The target is the bacterial methicillin resistance regulatory protein MecI.

Target sequence: MEKELTKVELQLMNVLWDKEAAFVNDILEALPDPKPAYNTVSTFMRILVNKGFVDYKAMGKSHQYFPLVSREAYMDYFLSGVKNTFFRGSFQSMLSFFAKKENLSKKQMDELIALLNENKR

Starting nanobody, numbered sequentially along the chain: QVQLVESGGGLVQAGGSLRLSCAASRRIHRGYAIAWFRQAPGKEREFVAKIFIILDRTTYGDSVKGRFTISRDNAEYLVYLQMDSLKPEDTAVYYCAARRGVTNSNSESGYDYWGQGTQVTVSS

Predicted structure:
Amino acid sequence: MEKELTKVELQLMNVLWDKEAAFVNDILEALPDPKPAYNTVSTFMRILVNKGFVDYKAMGKSHQYFPLVSREAYMDYFLSGVKNTFFRGSFQSMLSFFAKKENLSKKQMDELIALLNENKR
Amino acid sequence: QVQLVESGGGLVQAGGSLRLSCAASRRIHRGYAIAWFRQAPGKEREFVAKIFIILDRTTYGDSVKGRFTISRDNAEYLVYLQMDSLKPEDTAVYYCAARRGVTNSNSESGYDYWGQGTQVTVSS
């Protein structure tokens, strides 16, 4: 889907979300080795701009990129999709699955329940 | 810069329906959020609903969830608010607003473009 980020696009967005604003060189330095070429990152940043995930501010000859879609907004979209696809839209089913996987202690479960009651959903 | 014009307000009986439209002067950029806010007399402006164009995701205020639906046209010039099961407490001036960037906040802060508002009156 055009709304979903590819693996590479998500990696770049995570760097940008951490930095809030960045030039291509700043992004390159934050990427793990082996680093991609400058022009490769620049091309992906243009792709993200065209998709509407990123914008930029011209600062002389360089572009300072910043995210238009926040990490929280994308995460909410993506996790809602997971819930609907794998858990039939049931948050209870999703929570149960992860609680089983994490083998939560009574204390951890009580803390989670308290957090959920704070939000009252 | 974008100009927003609301339409479709009016007087309606409790339990009735109205559909509001928000027309943009140009195609709405994918990286924008479009929202409806409302302000009743003597009250603070409150969040009603928003749509993230790029993610095609909608969010609703608790008081309208299940009754109101926000949507957009495919040409990206219009955003609609379908209001069903209207109550007298829905009486307010309804504003369409746009912000650059998509965030989970429902605050009116960061919305740079606002329409003039359209009056909705729900009689008991």

All structures and effects on binding here came from computation, not experiment.

The first mutant swapped I to L at position 54 and L to R at position 55, in the binder's CDR2. I54 had rested on target G52, F53 and V69, and L55 on target F53, Y74 and Y77. It was a far poorer predicted binder, with no reliable pose. Putting a charge against that aromatic patch was a plausible cause, though the swaps were not separated.

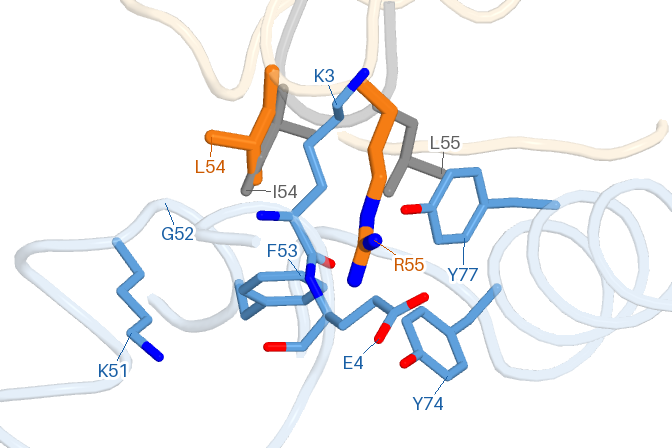
I to L at position 54 and L to R at position 55, overlaid on the earlier pose, with old side chains gray, new ones orange and target residues, including F53 and Y77, blue. These views use one predicted model apiece and draw its polar contacts as dashes; the description keeps to bonds found in a majority of the models.

In CDR1, R to K at position 30 replaced an arginine that formed a salt bridge with target E2. Predicted binding hardly moved, so the starting design stayed. The lysine only grazed target N50, K51 and G52, suggesting the bridge was dispensable.

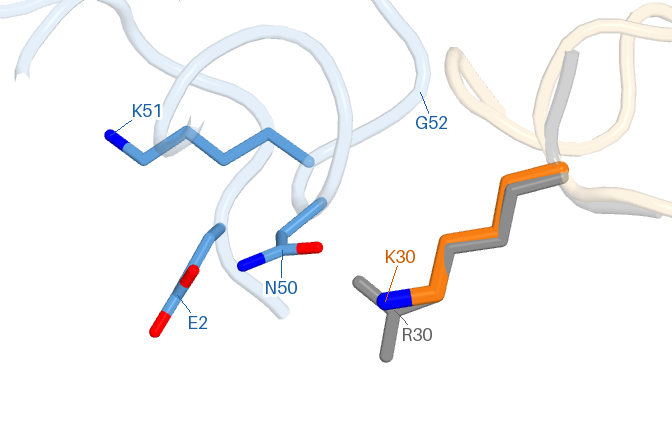
R to K at position 30, with target E2, N50, K51 and G52.

F to E at position 52 changed a CDR2 residue that just brushed target A73. This was expected to be a stronger binder and became the best design so far. E52 made no lasting contact, but binder R57 moved from target Y77 to A73, and binder N104 gained a hydrogen bond to target D76. The benefit may therefore have been indirect.

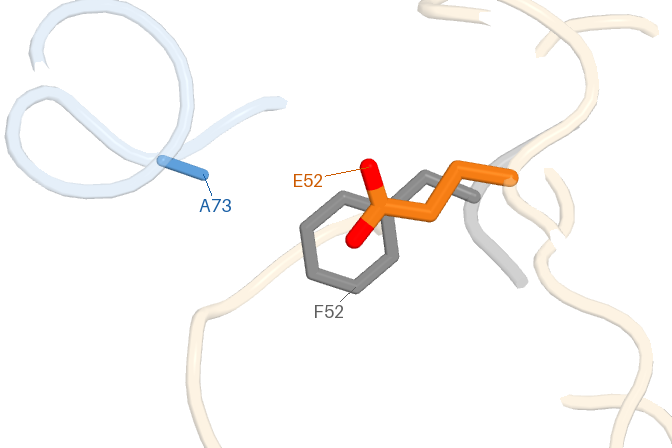
F to E at position 52, beside target A73.

Next came L to Y at position 55 with two CDR3 swaps, T to Y at position 103 and N to K at position 104. L55 had contacted target F53 and Y77, T103 had skimmed target S70 and A73, and N104 had touched target E72 and A73 while bonding to D76. The mutant was a much poorer predicted binder. It could not be placed confidently, so contacts offered no explanation.

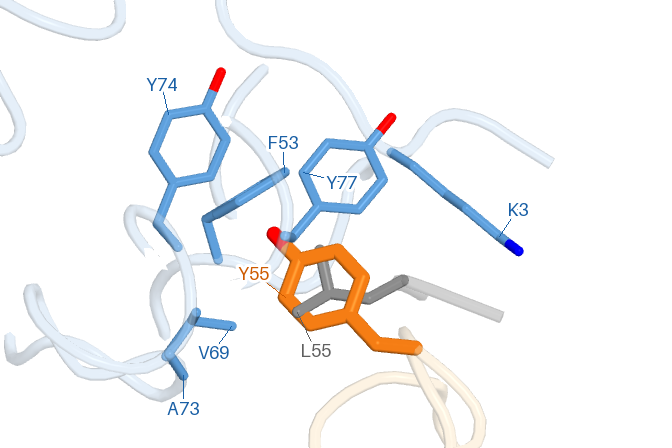
L to Y at position 55, with target F53, Y74 and Y77.

D to Q at position 56 was paired with R to G at position 57. D56 had lightly touched target K3, while R57 lay against target A73 and bonded to its backbone. The pair was expected to give a weaker binder. Q56 hydrogen-bonded to K3, but G57 held no steady contact, and losing that side chain may have outweighed the new bond.

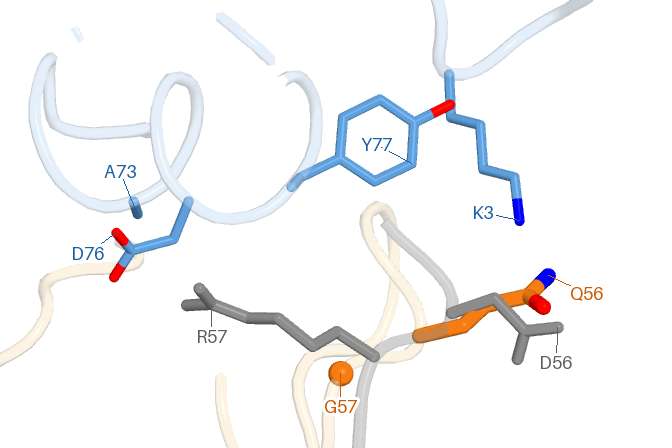
D to Q at position 56 and R to G at position 57, with target K3 and A73.

Another mutant combined R to K at position 30, G to N at position 31 and D to L at position 56. R30 had bonded to the backbone of target K51, G31 had grazed target G52 and L68, and D56 had grazed target K3. It was a poorer predicted binder. K30 bonded to target N50's backbone and N31 reached L68, but binder R57 lost its bond to target A73, a possible cost.

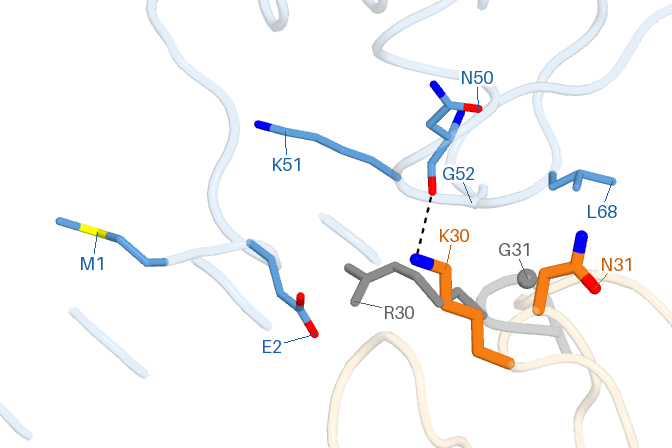
R to K at position 30 and G to N at position 31, with target N50, K51 and L68.

R to W at position 30, L to M at position 55 and R to L at position 57 altered the residues touching target K51, F53 with Y77, and A73, respectively. The result was expected to be a far weaker binder. No dependable pose emerged, leaving the cause unclear.

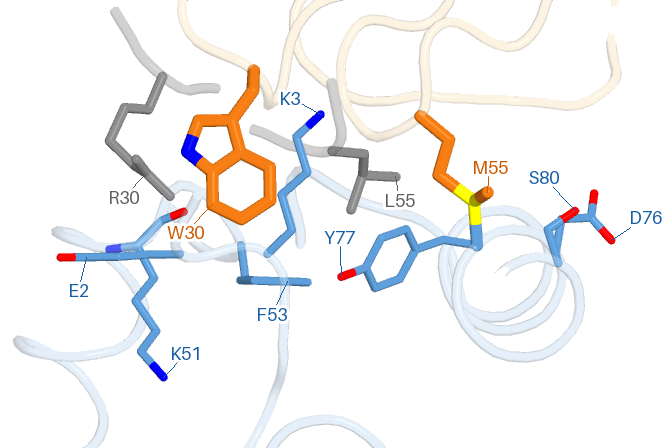
R to W at position 30 and L to M at position 55, with target K51, F53 and Y77.

T to Q at position 103 and N to H at position 104 replaced a marginal contact with target S70 and A73 and the asparagine bonded to target D76. This was a much poorer predicted binder, and its placement was uncertain. Losing N104 may have hurt in both mutants that replaced it, but both also changed position 103.

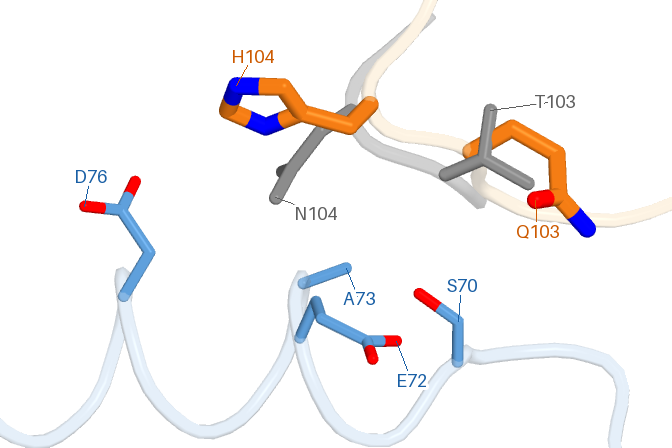
T to Q at position 103 and N to H at position 104, with target S70, E72, A73 and D76.

G to V at position 31 came with R to Y at position 57. G31 had brushed target G52 and L68, and R57 had bonded to target A73's backbone. A better predicted binder resulted, and both swaps were kept alongside E52. V31 only grazed L68, whereas Y57 lay across target E72, A73 and D76, so its ring may have suited that helix surface. The pose also shifted: binder Y32 met L68 and binder E52 hydrogen-bonded to target S70, while binder I54 and L55 left target F53.

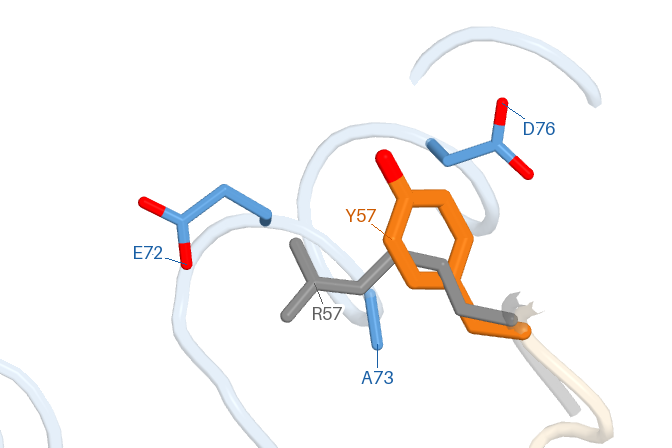
R to Y at position 57, with the old binder overlaid on the new pose beside target E72, A73 and D76.

The next swaps were R to K at position 30, I to T at position 54 and G to N at position 101. I54 had rested on target V69, while R30 skimmed target D55 and L68, and G101 skimmed target F66 and P67. Expected to be a stronger binder, this mutant became the best design so far. T54 nestled against target K3, G52, F53 and V69 and bonded to G52's backbone, binder L55 regained F53, and N101 leaned on F66. K30 stayed peripheral. The smaller, polar threonine probably let CDR2 sit closer, though its share was not isolated.

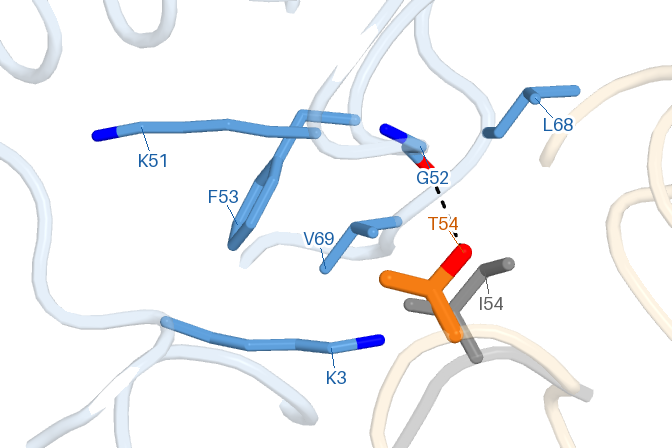
I to T at position 54, with target K3, G52, F53 and V69.

L to Y at position 55 was then tried alone. The leucine had been surrounded by target K3, F53, V69, A73, Y74 and Y77. Tyrosine made a far poorer predicted binder. It bonded to K3's backbone but lost F53, and binder T54 and E52 lost their bonds to the backbones of target G52 and S70. The larger ring apparently pushed the loop out of its seat.

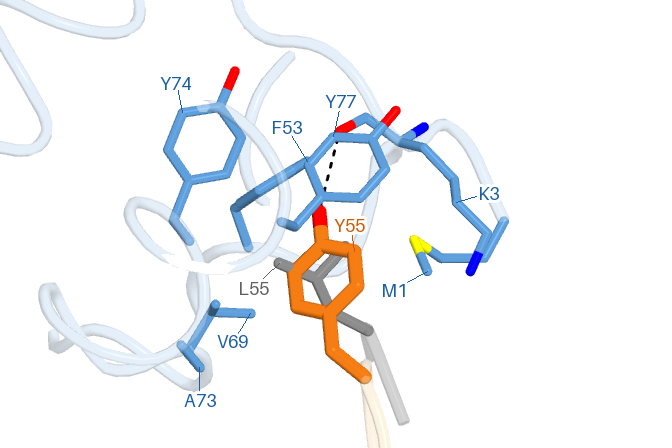
L to Y at position 55, with target M1, K3, F53 and Y74.

L to Y at position 55 was also combined with V to A at position 102, replacing that enclosed leucine and a valine lying along target P67 to S70. This too was expected to be a much weaker binder. A102 kept those neighbours and added a backbone bond to P67, but the same CDR2 bonds disappeared, pointing again to the tyrosine.

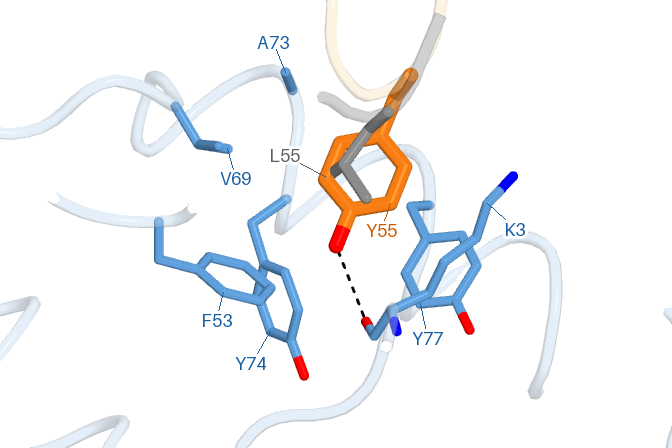
L to Y at position 55, with target K3, V69, A73 and Y77.

T to N at position 54 exchanged the threonine touching target K3, G52, F53 and V69 for another polar residue. The mutant was a poorer predicted binder. N54 kept the bond to G52's backbone but packed only against V69, and binder L55 lost F53. Shape seemed to matter here as well as hydrogen bonding.

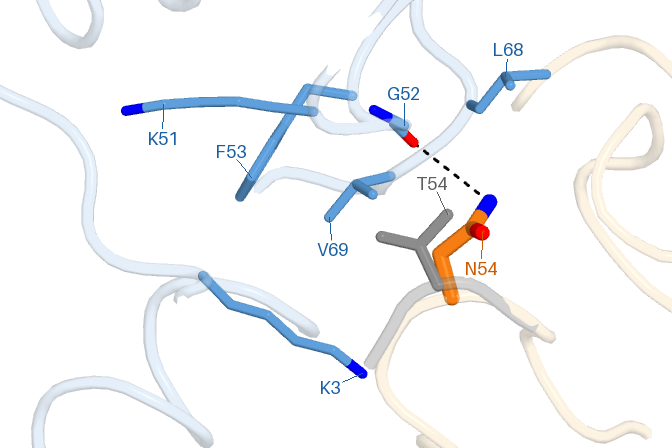
T to N at position 54, with target G52, F53 and V69.

H to S at position 29, V to A at position 102 and T to Y at position 103 came together. Of the old residues, only V102 had made steady contact, along target P67 to S70. This was an equally good predicted binder, more or less, and was not kept. A102 lost S70 but gained a backbone bond to P67, and Y103 reached target K19 and E20. Either the swaps were tolerated or their effects cancelled.

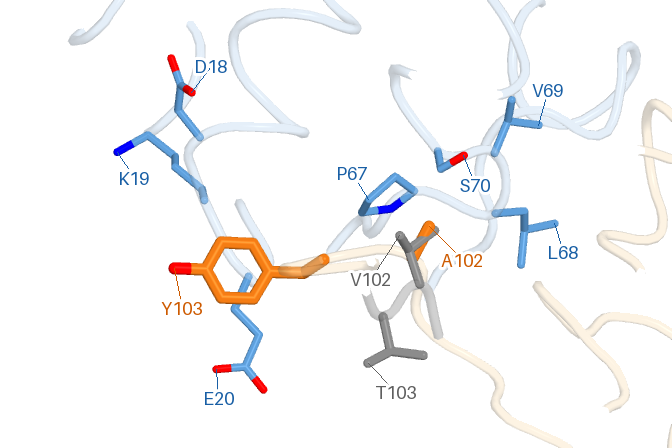
V to A at position 102 and T to Y at position 103, with target K19, E20 and P67.

T to V at position 54 and V to S at position 102 replaced the threonine bonded to target G52 and the valine along target P67 to S70. The mutant was expected to be a weaker binder. V54, lacking a hydroxyl, lost the G52 bond, although its backbone bonded to target K3. S102 held only P67, and binder L55 lost target F53. Thinner packing at either site could have been responsible.

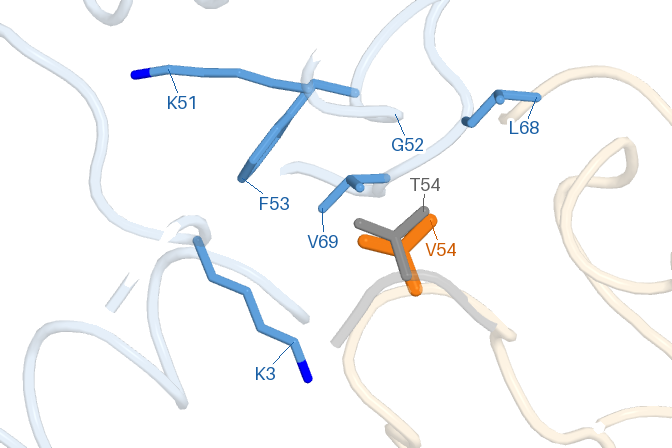
T to V at position 54, with target K3, G52 and V69.

K to Y at position 30, Y to L at position 32 and N to Y at position 101 followed. K30 had brushed target V49, D55 and L68, Y32 had rested on L68, and N101 on target F66. Together they gave a far poorer predicted binder. L32 and Y101 both touched F66, but the pose moved and binder T54 left target G52 and F53. Rearranging bulk here may have levered CDR2 away.

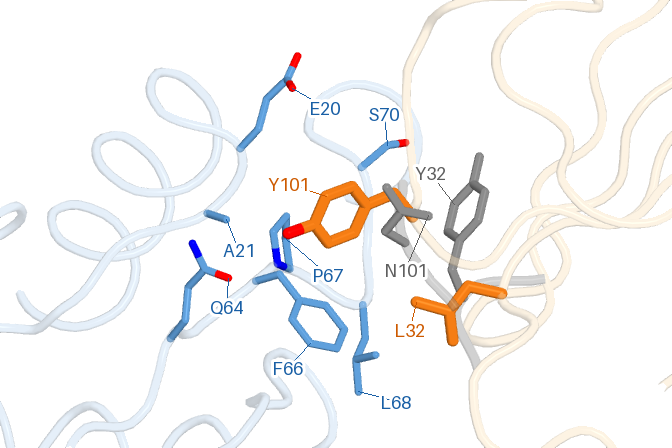
Y to L at position 32 and N to Y at position 101, with target F66, P67 and L68.

Y to N at position 32 and L to Y at position 55 changed the ring on target L68 and the leucine beside target F53, Y74 and Y77. This mutant was expected to be a much weaker binder. N32 bonded to L68's backbone, but Y55 lacked the F53 contact and binder T54 lost target G52 and F53, much as with the tyrosine alone, which was the likely cause.

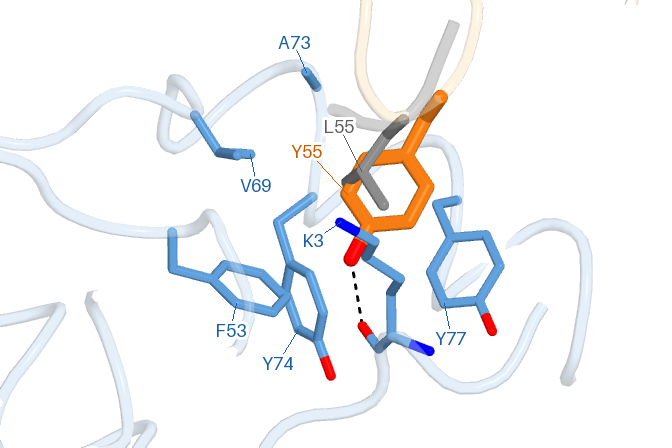
L to Y at position 55, with target F53, V69, Y74 and Y77.

The overall best design carried K30, V31, E52, T54, Y57 and N101. It was a far better predicted binder than the start, with a confidently modelled interface.

Final sequence: QVQLVESGGGLVQAGGSLRLSCAASRRIHKVYAIAWFRQAPGKEREFVAKIEITLDYTTYGDSVKGRFTISRDNAEYLVYLQMDSLKPEDTAVYYCAARRNVTNSNSESGYDYWGQGTQVTVSS

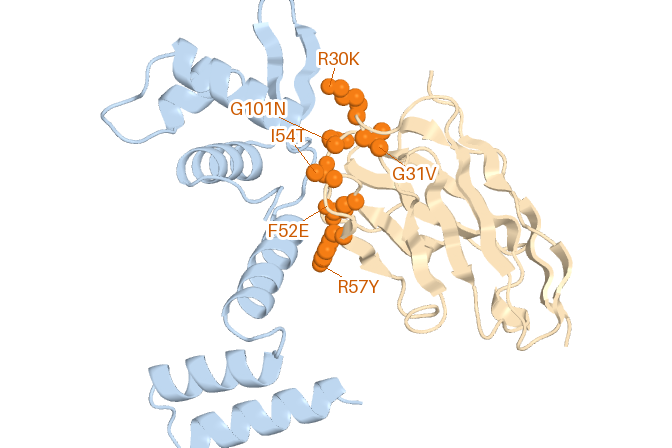
The final complex, with the target pale blue, the binder pale orange and side chains that differ from the start as orange spheres.

The predictions favored a closely seated CDR2. That meant leucine at position 55 in the largely hydrophobic pocket around target F53, V69, Y74 and Y77, and threonine at 54 both packing and bonding at target G52. Flanking these were glutamate at 52, hydrogen-bonding to target S70, and tyrosine at 57, on the target helix around A73. Elsewhere, binder Y32 covered target L68, N101 met target F66, and a small nonpolar residue at 102 followed the target loop from P67. Binder R100 formed a salt bridge with target D55 but was never varied.

The predictions disfavored tyrosine at position 55 most clearly, and every mutant replacing that leucine fared far worse. Asparagine at 54 was also disfavored, as were combinations that pulled T54 off target G52, even when they added hydrogen bonds elsewhere.